Side-chain recognition between a minibinder and a probable Fe(2+)-trafficking protein

An arginine stands out in the binding site of this target, a probable Fe(2+)-trafficking protein from Enterobacterales. It projects from a helix, offering a charged tip and a long aliphatic stem beside a loop that displays methionine and isoleucine. Its partner here is a helical minibinder of 86 residues. All structures and outcomes are computed, so every statement about binding is a prediction from a modeled interface and not a measurement.

Target sequence: MKKKFFCTFLNQTSEQLDFPPYPGALGIRIHNHISKEAWKIWQNYQTVLINEKKLNMININDRKLIEKKMIDFLFKKNQN

Starting binder sequence: DSEEEEELVEALFDLLEEMVEVIAYLPDPEQRRFYRNKARDIRRMLDSPEDIKEALFILLQMLQQDTDSPNVKREVEKIMRKVVAQ

Predicted structure:
């Protein structure tokens, strides 16, 4: 059964992700507040970000940049 | 501690090998080469288990986005769930 809840990114009711989509406490936060649709939008943006900035995932500074962008993207108050 | 960290690293490398098996099903040889090279980079990391986990997870997300194959997407999701559980 597909669980629906209020997605803070879309500012509307949407389908919840089946499991936390990211490790740790941040993953739990995303799971509780960010819908499956919103997560896909972030994933598309993440791919563009990595390719345009030529980020290397084995570099800790690049991973921290990606994580910061993720938090800003998903939880910023930039609602329509 | 050191023994627990070694066990975590071994578990993460096992999951990395599961991903490498999935890479073989990608139809584009250039994609297969790209992801195999990135997997090799992660396999050579001397960093903490948390660093390895983060790098592996990002690579899995990229692979999931780069394929149109529902079977590959589903297998990648299974691996991602195991990584999150570590």
């Amino acid at each position: 059964m597909k669980k629906k809840f209020f997605c803070t990114f879309l500012n509307q009711t949407s389908e919840q992700l089946d499991f936390p989509p990211y490790p740790g406490a941040l993953g739990i936060r995303i799971h509780n507040h960010i819908s499956k649709e919103a997560w896909k939008i972030w994933q598309n943006y993440q791919t563009v970000l990595i390719n345009e900035k030529k980020l290397n995932m084995i570099n800790i500074n690049d991973r921290k940049l990606i994580e910061k962008k993720m938090i800003d993207f998903l939880f910023k108050k930039n609602q329509n | 501690d050191s023994e627990e960290e070694e066990e975590l690293v071994e578990a993460l490398f096992d999951l990395l090998e599961e991903m490498v098996e999935v890479i073989a099903y990608l139809p584009d040889p250039e994609q297969r080469r790209f992801y195999r090279n990135k997997a090799r980079d992660i396999r050579r990391m001397l960093d903490s288990p948390e660093d390895i986990k983060e790098a592996l997870f990002i690579l899995l997300q990229m692979l999931q986005q780069d394929t149109d194959s529902p079977n590959v997407k589903r297998e990648v999701e299974k691996i991602m769930r195991k990584v999150v559980a570590q």

The arginine is target Arg63, and in the starting model it forms salt bridges with Asp51 and Glu54 of the binder's third helix. Along that helix, Ala55, Ile58 and Leu59 meet target Met57, Phe57 lies against the target's Pro21, Tyr22 and Pro23, and Gln61 forms a hydrogen bond with target Gln46. Binder Asp41 and Met45 touch target Ile58, while the fourth helix reaches target Phe19. Each candidate is made from, and compared with, the best design so far, called the reference. Edits always refer to binder residues.

The first candidate carries Asp51Trp, which is predicted to diminish binding. The aspartate rests against target Arg63 and pairs with its charge, whereas the tryptophan variant cannot be placed on the target with confidence. An indole can stack with arginine in principle, but here it probably makes a poor substitute for a compact carboxylate.

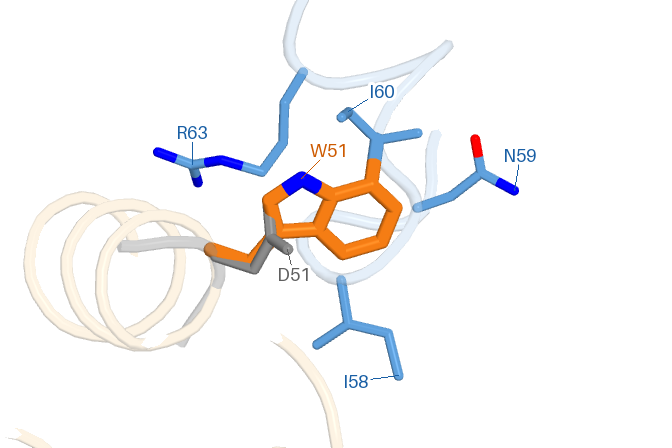
Asp51Trp near target Ile58, Asn59, Ile60 and Arg63, with the old side chain in gray, the new one in orange and target residues in blue. In every panel, a dashed line is a polar contact in that particular model; some don't hold up in repeat predictions, and the text doesn't count them.

For Ala55Arg, the predicted effect is strongly negative. The methyl group of Ala55 lies against target Met57, and no reliable binding mode emerges once it is replaced. A long cationic side chain would plausibly crowd this nonpolar contact and bring a like charge close to target Arg63.

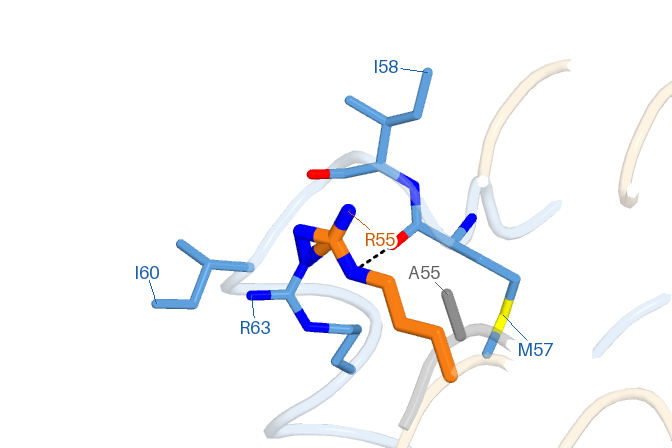
Ala55Arg with target Met57, Ile58, Ile60 and Arg63.

Ala55Pro, at the same position, is computed to be unfavorable. Again the alanine's contact with target Met57 gives way to an uncertain complex. Proline is fairly small and nonpolar, but it lacks the backbone amide hydrogen that a helix uses for hydrogen bonding. The two results suggest that this position needs both modest size and regular helical geometry.

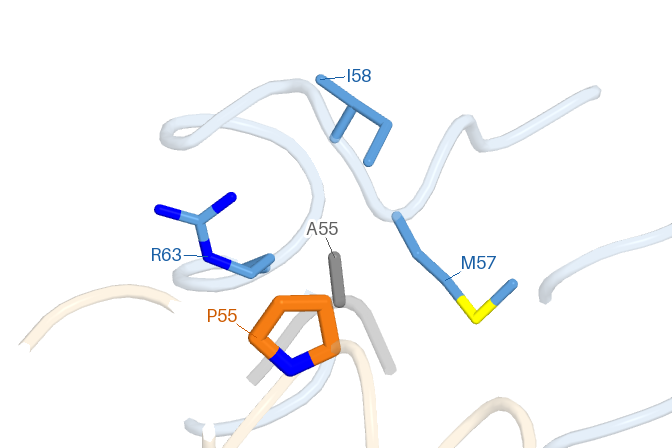
Ala55Pro beside target Met57, Ile58 and Arg63.

The pair Ile58Val/Gln65His is predicted to be deleterious. In the reference, binder Ile58 touches target Met57 and Arg63, and Gln65 touches target Gln43; the candidate has no dependable placement. Valine shortens a nonpolar side chain, and histidine puts a ring in place of a flexible amide. Either could be responsible, since neither is tested alone.

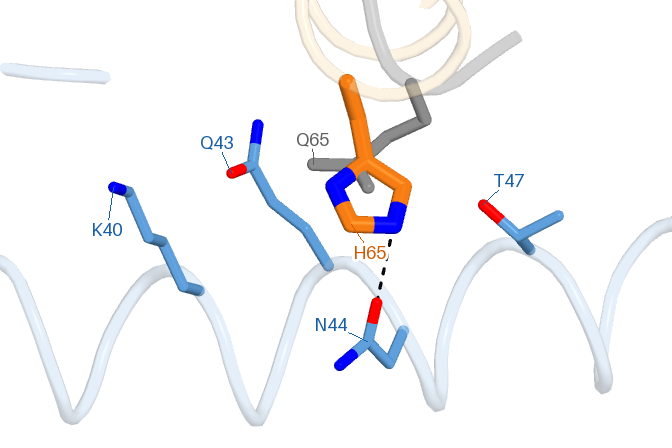
Gln65His, one edit of the pair, with target Lys40, Gln43, Asn44 and Thr47.

Asp51Glu is predicted to boost binding. Glutamate preserves both the contact and the salt bridge with target Arg63, and binder Ile42 and Leu46 now touch target Ile58. The extra methylene may let the charges pair while the neighboring part of the binder settles closer to the target loop. This candidate becomes the reference.

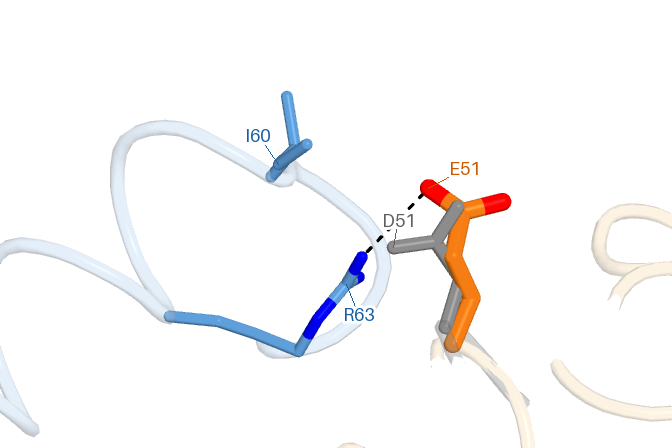
Asp51Glu with target Ile60 and Arg63.

With Met45Lys, predicted binding is essentially unchanged. Both side chains reach from a binder loop to target Ile58. The methylenes of lysine can presumably supply the same nonpolar contact while its charge stays in solvent. The reference keeps methionine.

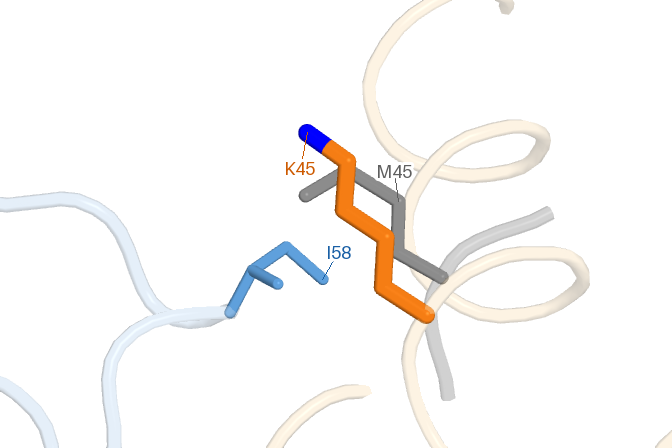
Met45Lys next to target Ile58.

Glu54Asp has a negative predicted effect and is not carried forward. The salt bridge from Glu54 to target Arg63 disappears, leaving an aspartate that only grazes Pro23 and Arg63 of the target. Binder Gln65 also loses its contact with target Gln43. A likely reading is that the shorter side chain keeps a charge at the interface without the pairing that compensates for it.

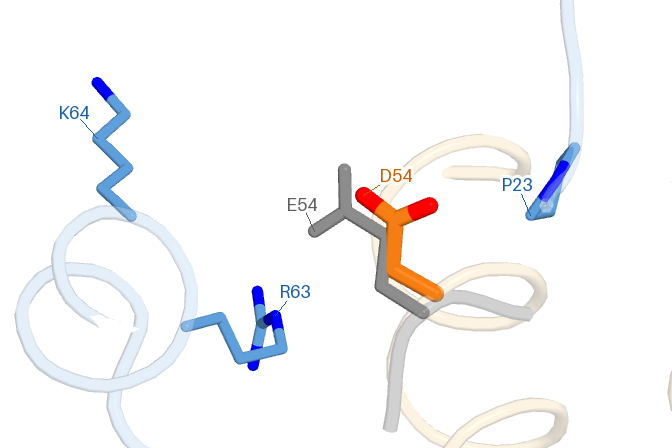
Glu54Asp among target Pro23, Arg63 and Lys64.

The next candidate, Glu51Lys, is computed to be highly unfavorable. It replaces the acidic partner of target Arg63 with a cation, and the model no longer settles on a credible complex. Repulsion in place of attraction is the natural inference, consistent with the better showing of both acids than of tryptophan at this position.

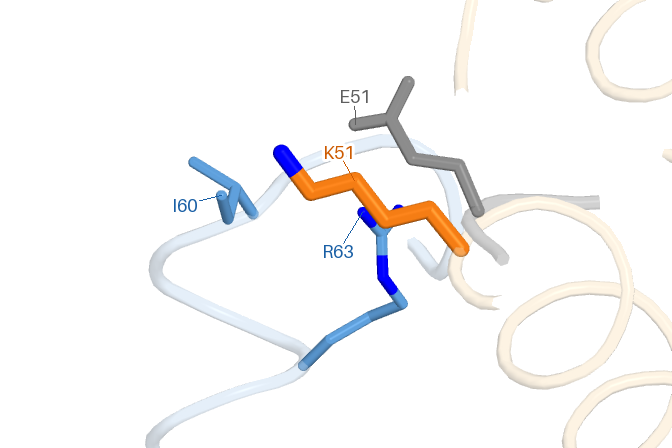
Glu51Lys facing target Ile60 and Arg63.

Met62Gln is predicted to be neutral. Glutamine, similar to methionine in length, maintains the contact with target Ile50. Nearby, binder Ile58 exchanges its contact with target Arg63 for one with Ile66, and binder Gln61 regains its hydrogen bond to target Gln46. These shifts may offset one another, and the reference stands.

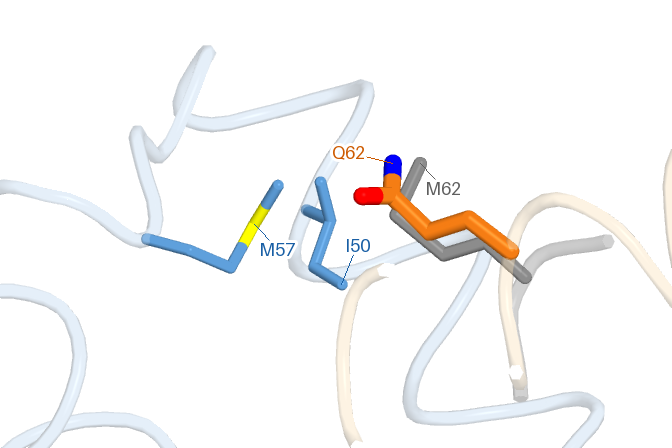
Met62Gln with target Ile50 and Met57.

Glu77Lys likewise makes no appreciable difference to predicted binding. In the fourth helix, Glu77 touches target Phe19 and lies close to the like charge of target Asp18. Lysine keeps the Phe19 contact and forms a salt bridge with Asp18. The apparent gain in complementarity goes unrewarded, perhaps because exposed ion pairs compete with water, and the edit is left out.

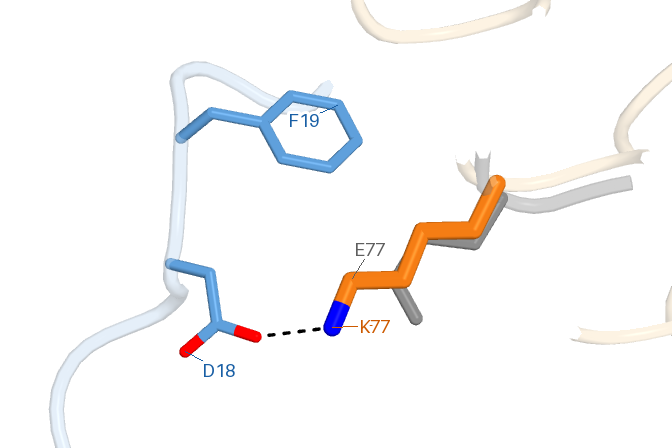
Glu77Lys near target Asp18 and Phe19.

Asp41Tyr is predicted to diminish binding sharply. Asp41, in the second helix, sits against target Ile58, but the tyrosine variant yields no trustworthy arrangement of the two proteins. Although an aromatic ring might seem a better neighbor for isoleucine, there may be too little room for one. The contacts alone do not establish the cause.

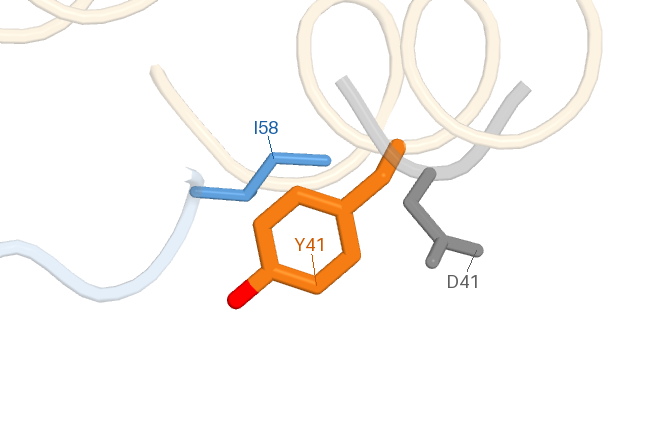
Asp41Tyr beside target Ile58.

For binder Ile58Leu, the predicted effect is positive. Leucine retains the contacts with target Met57 and Arg63 and adds target Ile66, while binder Gln61 gains hydrogen bonds to target Gln46 and the backbone of Pro21. The two isomers differ in shape: leucine branches one carbon farther from the backbone, which probably helps it fill this nonpolar recess and also suits a helix. The reference now carries Glu51 and Leu58.

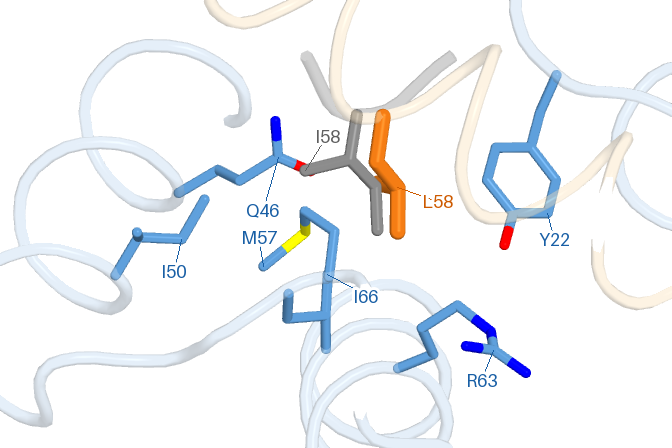
Binder Ile58Leu amid target Tyr22, Gln46, Ile50, Met57, Arg63 and Ile66.

Asp41Pro/Glu51Tyr is predicted to be severely deleterious. The reference uses these positions to touch target Ile58 and to pair with target Arg63, and the altered binder finds no convincing position. Proline may distort the second helix, and tyrosine cannot form the salt bridge. Both concerns are reasonable, but their shares in the outcome cannot be separated.

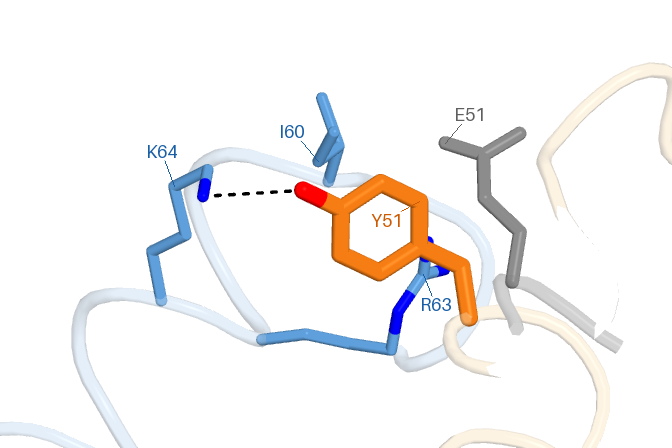
Glu51Tyr, one edit of the pair, with target Ile60, Arg63 and Lys64.

Ile42Leu/Glu54Val is computed to be highly favorable. Leu42 touches target Ile58, as the isoleucine does. Glu54 bridges to target Arg63 but also lies near the like charge of target Glu67; valine gives up both interactions and merely brushes those residues and target Tyr22. Binder Ala55 now meets Arg63, and Glu51 shifts its close contact from Arg63 to target Ile60 while keeping the salt bridge. The Gln61 bond to the target backbone and the Gln65 contact with target Gln43 are lost.

Removing an acid from the vicinity of Glu67 could outweigh the lost salt bridge, an inference compatible with the result for aspartate, which loses the bridge but keeps the charge. Leu42 could also contribute, so neither edit can claim the improvement alone. Both enter the reference.

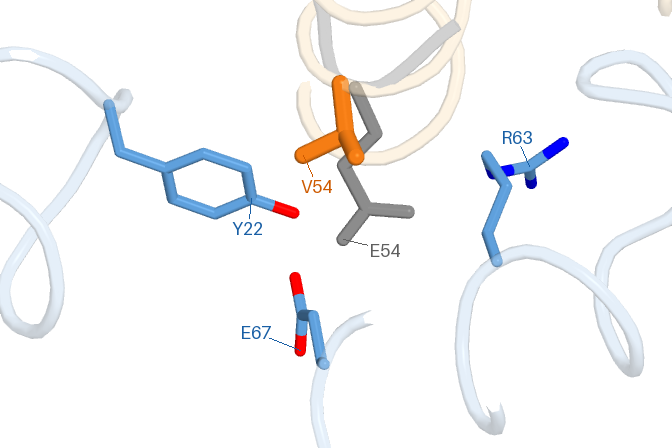
Glu54Val, one edit of the pair, with target Tyr22, Arg63 and Glu67.

On this background, Met62Gln is predicted to be beneficial. The methionine lies against target Ile50 and Met57, whereas glutamine makes only glancing contact with them, and binder Leu58 gains a contact with target Tyr22. The edit may allow Leu58 to seat better, though the contacts give no full explanation. Its earlier neutral result indicates that its value depends on the surrounding residues. Gln62 is carried forward.

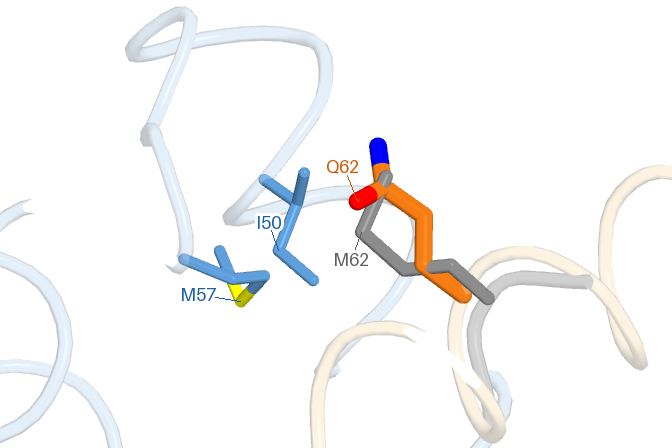
Met62Gln in the updated reference, beside target Ile50 and Met57.

Met45Lys, tried on the new reference, is again computed to be neutral. Lysine maintains the contact with target Ile58, although binder Glu51 no longer touches target Ile60. The position appears to accept either long, flexible side chain, and methionine stays.

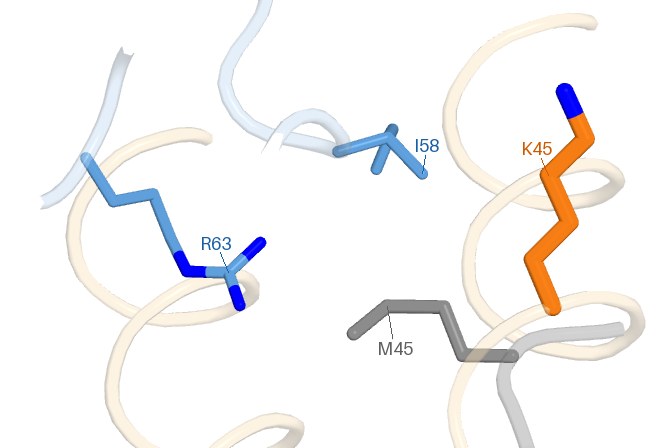
Met45Lys in the updated reference, with target Ile58 and Arg63.

Leu46Asp leaves predicted binding about where it is. In this background, neither side chain at this loop position makes a persistent contact with the target, which probably explains why so large a chemical change is tolerated. Binder Phe57 loses its contact with target Pro21 at no evident cost. The edit is not adopted.

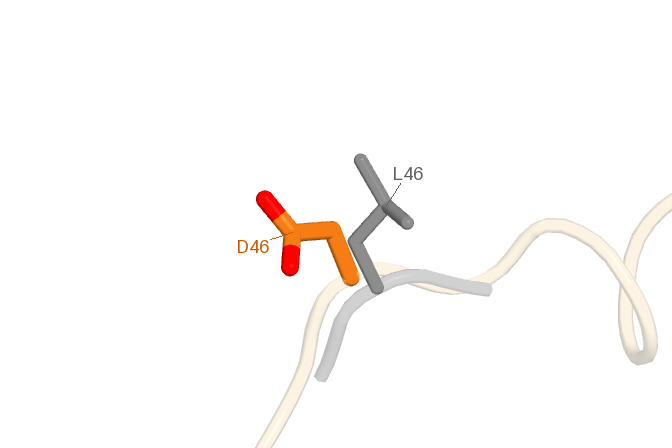
Leu46Asp, with no target residue close enough to be drawn.

The predicted effect of Gln65Asn is negligible. Glutamine forms a hydrogen bond with target Thr47, and the shorter asparagine bonds instead to target Gln43. Binder Gln61 gains a contact with Gln43, while binder Val84 loses one with target Pro23. One polar partner seems to serve as well as another, and the reference is retained.

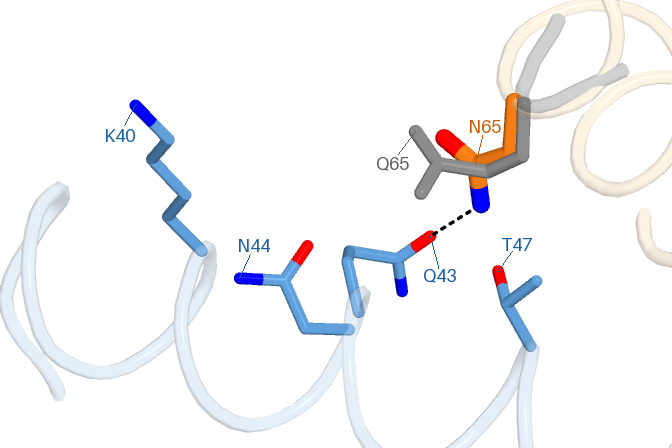
Gln65Asn near target Lys40, Gln43, Asn44 and Thr47.

The best design overall is Ile42Leu/Asp51Glu/Glu54Val/Ile58Leu/Met62Gln. It is predicted to bind far better than the starting design, and its interface is modeled with confidence.

Final binder sequence: DSEEEEELVEALFDLLEEMVEVIAYLPDPEQRRFYRNKARDLRRMLDSPEEIKVALFLLLQQLQQDTDSPNVKREVEKIMRKVVAQ

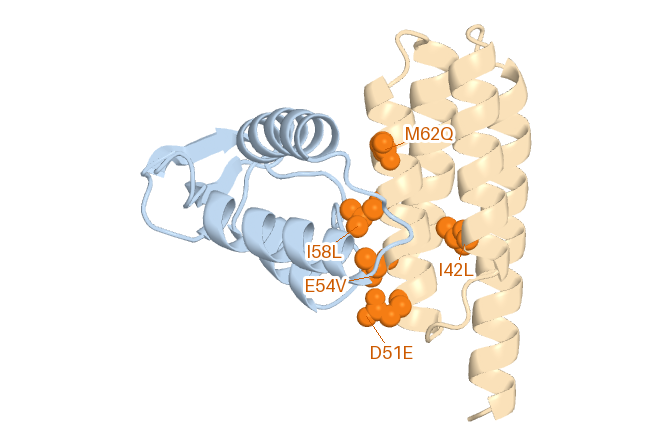
The whole final complex, with the target in pale blue, the binder in pale orange and the side chains that differ from the start as orange spheres.

The predictions favor a binder whose third helix combines a well-placed acid with closely fitted nonpolar side chains. Position 51 wants a carboxylate for target Arg63, preferably glutamate. Position 55 does best as alanine among the residues tried, and position 58 as leucine, which reaches target Tyr22, Met57, Arg63 and Ile66. An uncharged valine at 54, near target Glu67, is favored in company with Leu42, and glutamine at 62 is favored once the other retained edits are present.

Around this center, binder Asp41, Leu42 and Met45 gather about target Ile58, Leu59 meets target Met57, and Phe57 and Val84 cover the target loop at Tyr22 and Pro23. Binder Lys38, Gln61 and Gln65 supply hydrogen bonds to target Asn56, Gln46 and Thr47, respectively. Several of these residues are never varied, so their roles rest on the model alone. Positions 45, 46, 65 and 77 tolerate Lys, Asp, Asn and Lys, respectively, with no predicted gain. The changes to avoid, on these predictions, are a positive charge or a bulky ring at 51, arginine or proline at 55, aspartate at 54 and tyrosine at 41.